Design review: a minibinder against dinitrogenase iron-molybdenum cofactor protein

Target sequence: MRIAIPSKTAEGLFAEVEEHFGKARYFTFVDVNDVGELVAIDVEEVDFEGHAPGQIPSWIKSKGADVVLTGGMGHRAIDFFNSLGIKVITGVSGVIKDVVKNFVEGRLKEQAEPCKESKSHAHP

Starting binder sequence: QRLRSRRIWVYDFENAYVLAELDEDNRLRVDVIVIESESRSRGSRRVRYEVYLIRSMRVEDEEDEEEIERIIEYAIRVAERLMREIRKRQQ

Modelled complex:
Amino acid sequence: MRIAIPSKTAEGLFAEVEEHFGKARYFTFVDVNDVGELVAIDVEEVDFEGHAPGQIPSWIKSKGADVVLTGGMGHRAIDFFNSLGIKVITGVSGVIKDVVKNFVEGRLKEQAEPCKESKSHAHP
Amino acid sequence: QRLRSRRIWVYDFENAYVLAELDEDNRLRVDVIVIESESRSRGSRRVRYEVYLIRSMRVEDEEDEEEIERIIEYAIRVAERLMREIRKRQQ
Repeated sequence: MRIAIPSKTAEGLFAEVEEHFGKARYFTFVDVNDVGELVAIDVEEVDFEGHAPGQIPSWIKSKGADVVLTGGMGHRAIDFFNSLGIKVITGVSGVIKDVVKNFVEGRLKEQAEPCKESKSHAHP
Repeated sequence: QRLRSRRIWVYDFENAYVLAELDEDNRLRVDVIVIESESRSRGSRRVRYEVYLIRSMRVEDEEDEEEIERIIEYAIRVAERLMREIRKRQQ
């Protein structure tokens, strides 16, 4: 499985997730095997001036990504990724190593829930 | 009851690093991560890392610190060997 993550730097596992998908300067691609073990990491610098509709999602598809982990993404972009067969998980932040671990261990949900948590669901 | 915090060891080399992590569930993972290739032509940079699993095991108590150190020392030797092999391929 290949995981695509918009990244602030080219530091691979030590890079932070770029919260704004469309502003990412780097993408980190993480390959995991069937038991969720990391096997390879590709870091690519991107420079998409004047982003055309579908340019970045089509490029990510061409890289063989199965899922995108990002801080935020508009619903139209999410729909376009889904039309390409790429799952999107939003609300993701922090260091890529930790994010990938949380994902393979099943602690991240496909497409983060809208802010529906009430005061009664707040936990320390 | 004592909660074990997450512990991370990083040994950084020019073109590789050893990453060891003992997680909150007492699972140790030790990897060697090497830069396999790097391209910087014409406004685009690509870096590929290969991840070599050295060890994945459950650590049961503090006496395993010496075992962890031995595993890390072995991983350092593997990292040095792999860096030499990758440099040969780039000639």

All structures and binding effects described here were computed, and none was measured.

1. The first candidate made R29E and S44A in the starting binder, which had no reliable pose and so no assignable contacts. Introduced together, the substitutions compromised predicted affinity. The candidate also lacked a credible pose, leaving the decline unexplained, and the start remained the working design.

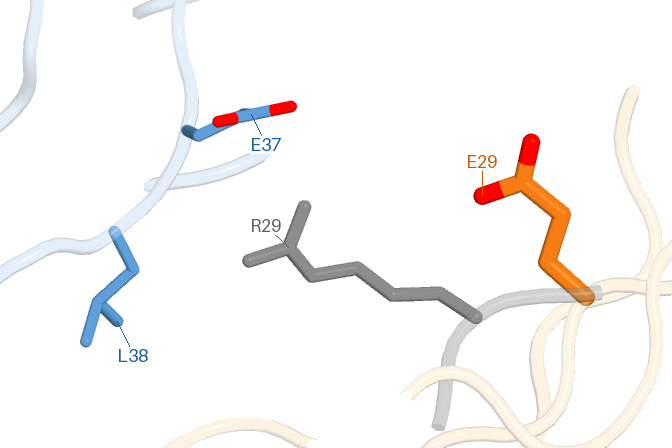
Binder R29E near target E37 and L38, with the old side chain gray, the new one orange and target residues blue. Dashes in these pictures mark polar contacts in a single prediction; some don't hold up in repeat predictions, and the text doesn't count them.

2. R46G and V51M altered the binder's fourth strand, where neither old residue had a known partner. When assessed, the candidate was predicted to underperform the working design. Its placement remained uncertain, so no contact accounted for the result.

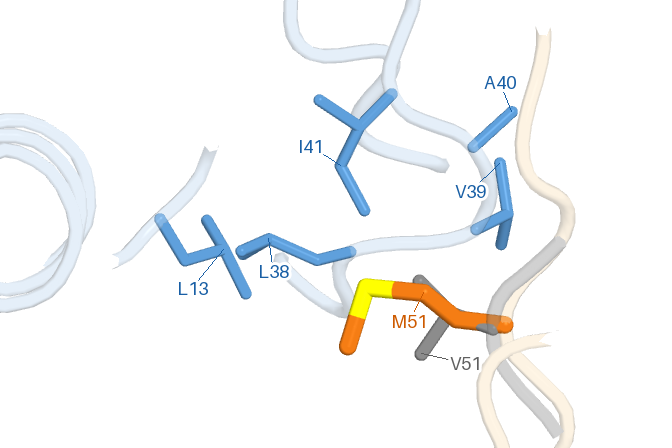
Binder V51M near target L13, L38, V39, A40 and I41.

3. Y17F removed a hydroxyl from a second-strand binder residue with no established contacts. With it in place, the binder underperformed the working design in the prediction. Again there was no dependable pose to explain why.

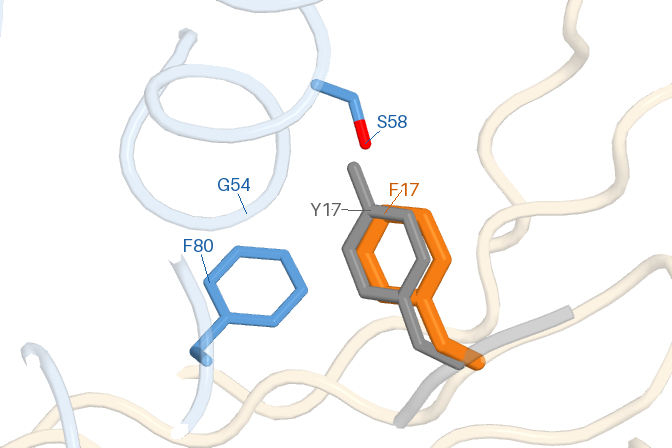
Binder Y17F near target G54, S58 and F80, with the old binder overlaid on the new pose.

4. V47K and L53N replaced two hydrophobic residues on the binder's fourth strand, neither with a known partner. Together they gave a greatly improved predicted affinity, and this candidate became the working design. A defined pose appeared, with the fourth strand paired along a target strand. Binder K47 made a backbone hydrogen bond with target V43, while binder N53 had no persistent contact. Lysine may have suited a strand rich in acids (target D42, E44 and E45), but the two substitutions could not be credited separately.

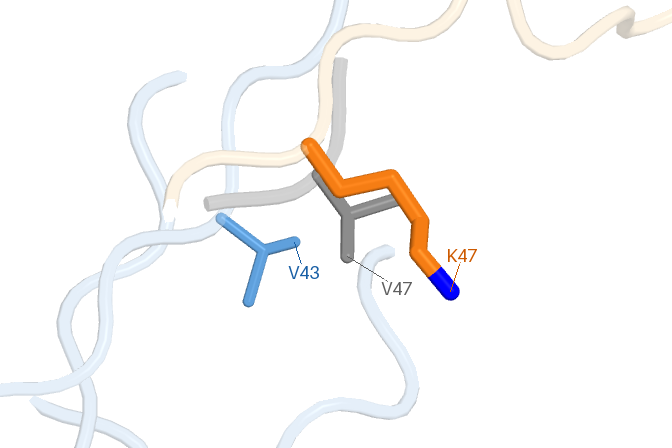
Binder V47K beside target V43.

5. R46Q and K47E came next. Binder R46 had packed against target E44 and formed a salt bridge with it, and binder K47 had paired with the backbone of target V43. The assessed candidate fell far below the working design in predicted binding. It no longer docked convincingly, plausibly because two positive charges were removed and a negative one added opposite an acidic strand.

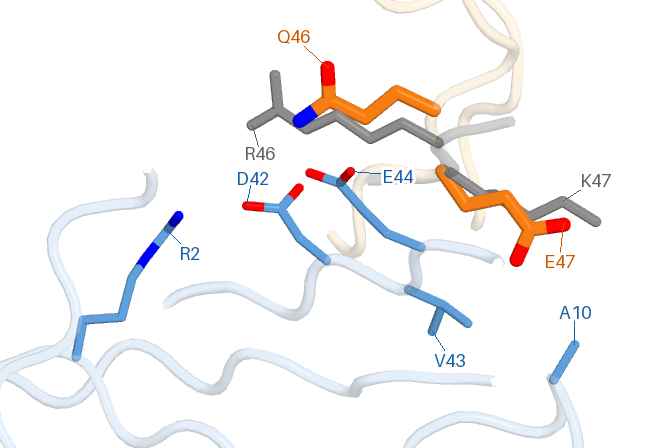
Binder R46Q and K47E overlaid on the earlier pose, near target R2, A10, D42, V43 and E44.

6. K47N changed only the binder residue paired with target V43. With asparagine there, the binder was predicted to underperform the working design by a wide margin. The defined pose vanished, although asparagine can make the same backbone bond. Lysine's length, charge or better fit to strand geometry therefore probably mattered.

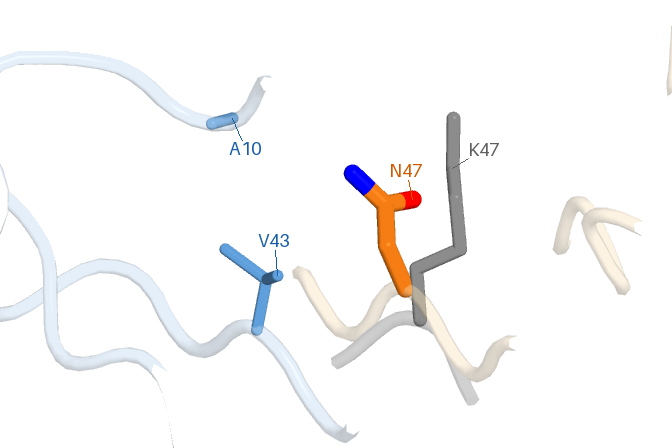
Binder K47N near target A10 and V43.

7. D23V and V51Y changed two contact residues. Binder D23 had formed a salt bridge with target K101 while lying near the like-charged E105, and binder V51 had packed against target L38 and V39, sharing a backbone hydrogen bond with V39. The pair severely compromised predicted affinity. No reliable pose remained, and the lost salt bridge, crowding by tyrosine, or both could have been responsible.

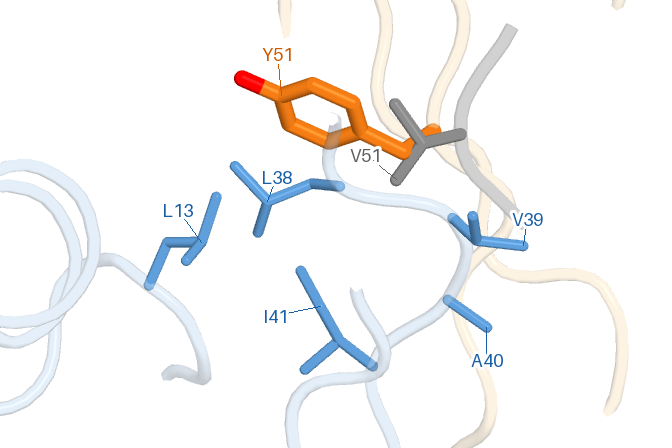
Binder V51Y near target L13, L38, V39, A40 and I41.

8. R27I and S44R were tried together. Binder R27 had formed a salt bridge with target E105, despite the nearby positive charges of target K101 and R107, and binder S44 had only grazed target E44 and E45. On assessment, the candidate was computed to underperform the working design badly. Its placement became uncertain, possibly through loss of the salt bridge, although this candidate could not separate the two changes.

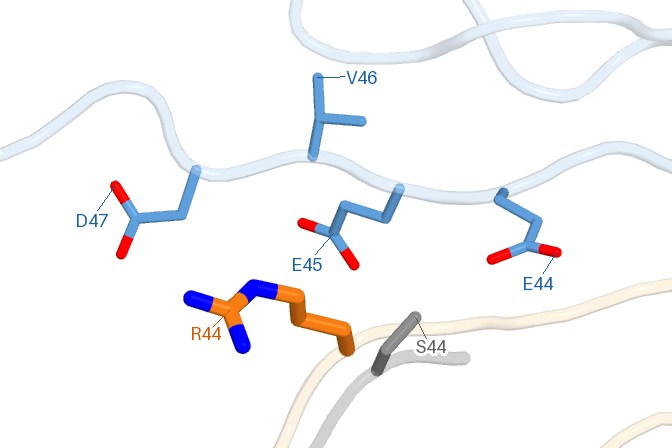
Binder S44R near target E44, E45, V46 and D47.

9. R48A shortened a fourth-strand binder arginine that had formed salt bridges with target D31 and D42 and packed against D42, close to the like-charged target R2. With alanine in place, predicted binding was far weaker than for the working design. The pose was lost, suggesting that arginine's reach to the acids outweighed any repulsion from target R2.

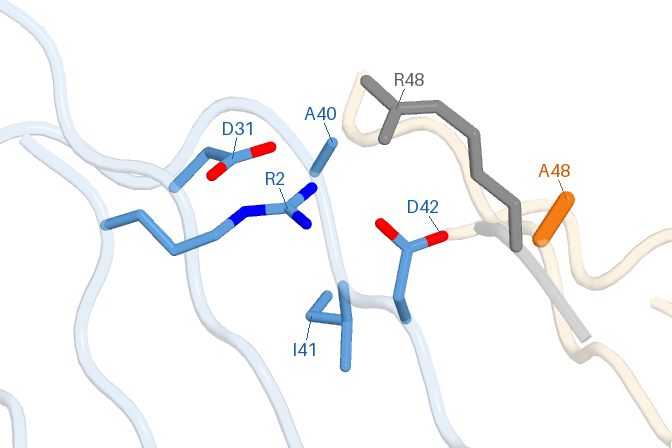
Binder R48A overlaid on the earlier pose, near target R2, D31, A40, I41 and D42.

10. I33T was combined with R48A. Binder I33, on the third strand, had lightly brushed target L13 and I41, while binder R48 had engaged target D31 and D42. The combination sharply compromised predicted affinity. Again no credible pose emerged, and since R48A alone had done the same, little could be learned about threonine.

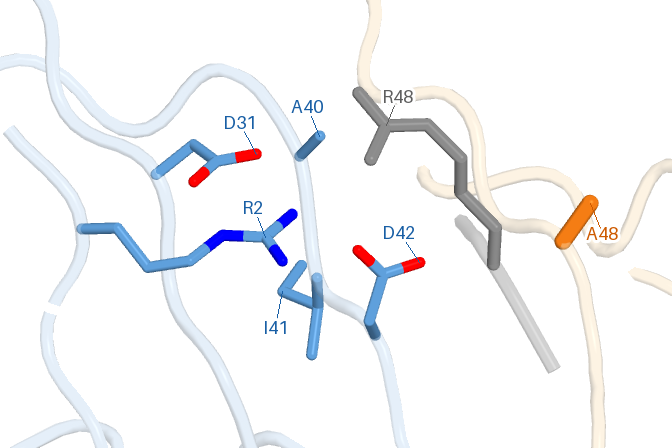
Binder R48A overlaid on the earlier pose, with target R2, D31, A40, I41 and D42 drawn.

11. R46Y replaced the binder arginine that had packed against target E44 and paired with its charge. When assessed, the candidate was predicted to perform like the working design, and it was not adopted. Binder Y46 packed against target D42 and hydrogen-bonded to it, and binder R45 gained packing on target E45. These contacts apparently offset the lost salt bridge, so a positive charge did not seem essential at this position.

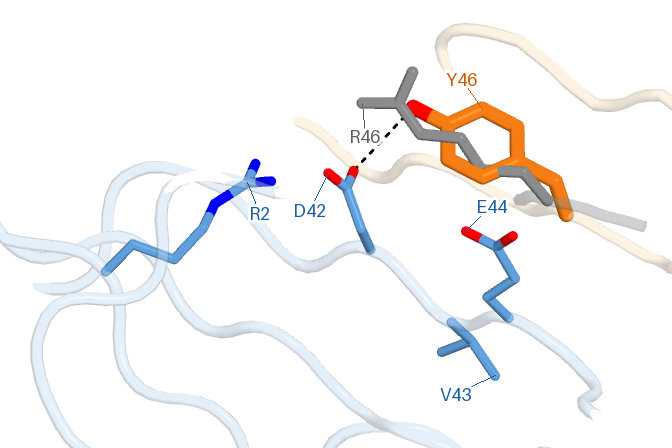
Binder R46Y near target R2, D42, V43 and E44.

12. I35L was paired with S44R. Binder I35, on the third strand, had no lasting target contact, and binder S44 had only skimmed target E44 and E45. With both in place, the binder was predicted to outperform the working design, which it replaced. Binder L35 still had no steady partner, but binder R44 packed against target E45 and V46. Its longer reach may have helped, though an indirect contribution from L35 could not be excluded. The result also made R27I the likelier cause of the loss in candidate 8.

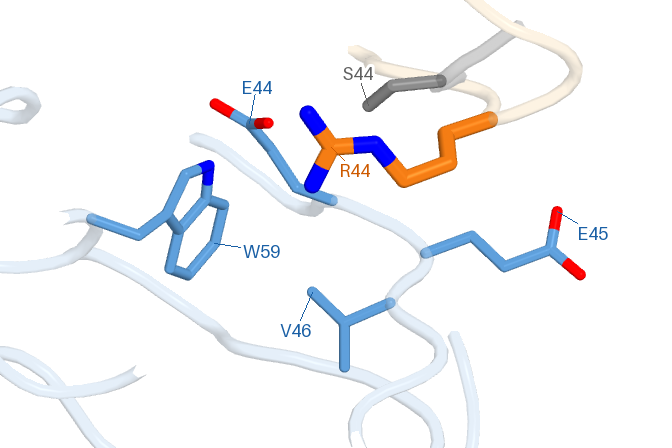
Binder S44R near target E44, E45, V46 and W59.

13. R45L changed a binder residue whose backbone had been hydrogen-bonded to that of target E45. Introduced alone, it improved predicted affinity and was carried into the working design. Binder L45 kept the bond and added another backbone hydrogen bond to target E45. Binder R40 gained a salt bridge with target E45, and binder K47 now packed against target A10 and hydrogen-bonded to its backbone, while binder R48 lost its salt bridge with target D31. Removing one charge from a run of basic residues may have let the strand and its neighbours settle more favorably.

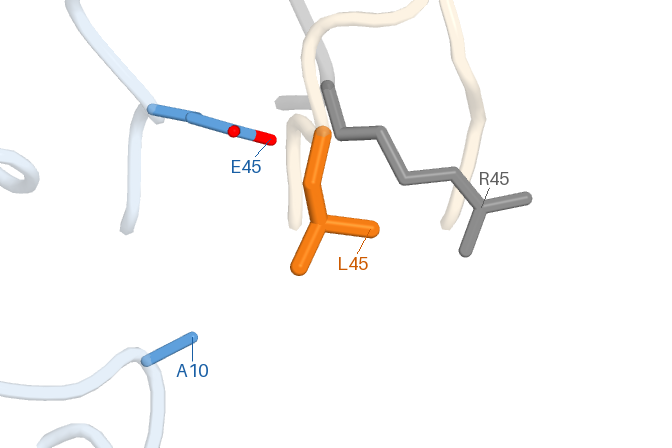
Binder R45L near target A10 and E45.

14. W9I and V30W changed the binder's first and third strands at positions with no steady target contact. The assessed candidate was predicted to underperform the working design greatly. Neither new residue engaged the target, but the salt bridges from binder E21 to target K97 and binder D23 to target K101 disappeared. Binder R6 moved away from the like-charged target K97 and packed against target K101. The changes in bulk may have distorted the binder's sheet and displaced its acids.

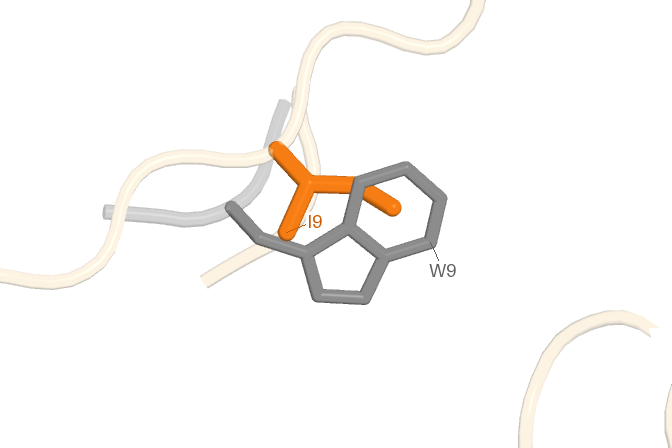
Binder W9I, with no target residue close enough to be drawn.

15. Y49F and E66A were made together. Binder Y49 had packed against target I41 and paired with its backbone, while binder E66, in the helix, had no persistent contact. With these in place, the binder matched the working design in the prediction and was not kept. Binder F49 preserved both interactions, suggesting that the hydroxyl was dispensable, and binder A66 remained without a partner. Binder D23 gained packing on target K101, while binder K47 lost its packing on target A10.

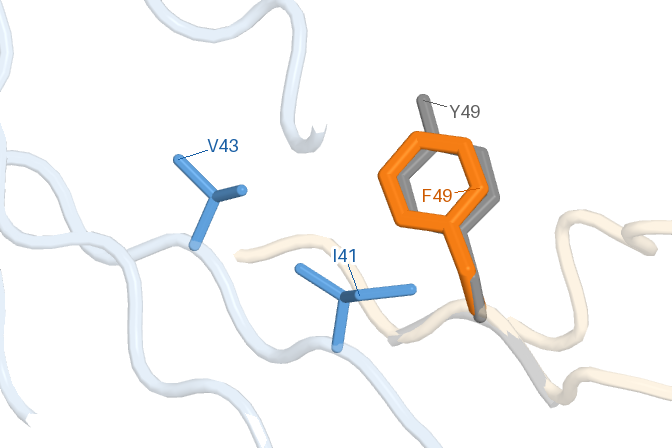
Binder Y49F near target I41 and V43.

16. L3G removed a binder loop side chain with no lasting target contact. Predicted affinity was conserved, and the working design stayed as it was. Glycine made no steady contact either, consistent with a position outside the interface.

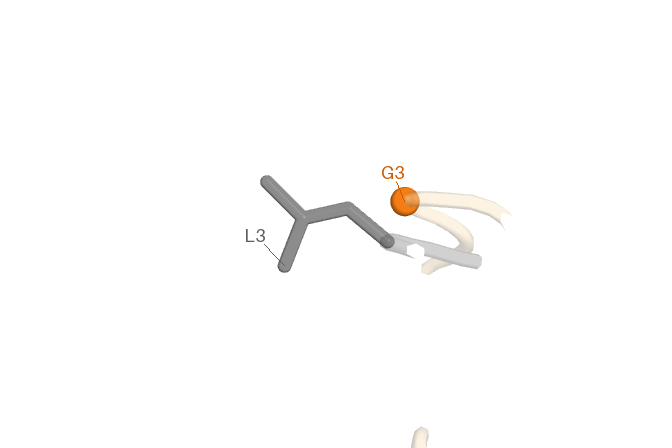
Binder L3G, with no target residue near enough to be shown.

The best design overall was candidate 13, carrying I35L, S44R, R45L, V47K and L53N. It had a confidently modelled interface and was predicted to bind far better than the start.

Final binder sequence: QRLRSRRIWVYDFENAYVLAELDEDNRLRVDVIVLESESRSRGRLRKRYEVYNIRSMRVEDEEDEEEIERIIEYAIRVAERLMREIRKRQQ

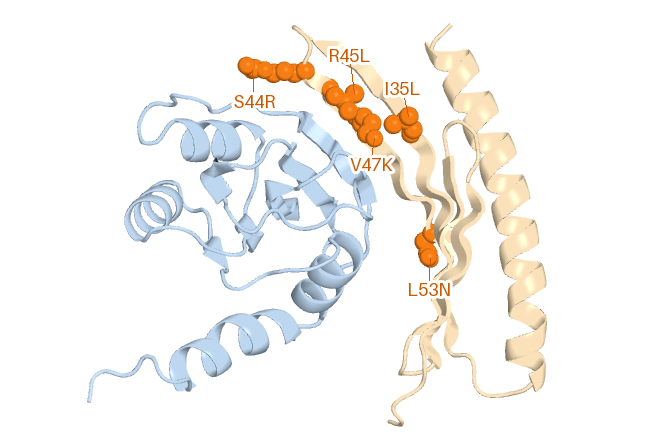
The final complex, with the target pale blue, the binder pale orange and side chains that differ from the start shown as orange spheres.

The predictions favored a binder that extended the target's sheet, with binder L45, K47, Y49 and V51 pairing with the backbones of target E45, V43, I41 and V39. Along that strand, they favored lysine at binder position 47 and arginine at 48, facing target D42. Leucine was preferred to arginine at 45, position 46 accepted arginine or tyrosine, and either aromatic ring tested at 49 packed against target I41. Binder V51 lay against target L38 and V39.

Around the strand, the modelled interface covered target F14 with binder V10, Y17 and L19. It also matched charges, with binder E21 and D23 meeting target K97 and K101, and binder R6, R29 and R40 meeting target D98, E37 and E45. Most of these contacts were never tested singly.

The predictions argued against asparagine at binder position 47, replacing R46 and K47 with glutamine and glutamate, and shortening R48 to alanine. Paired substitutions also advised caution about removing binder D23 or R27, enlarging V51, or changing bulk at W9 and V30, which appeared to matter without steadily touching the target.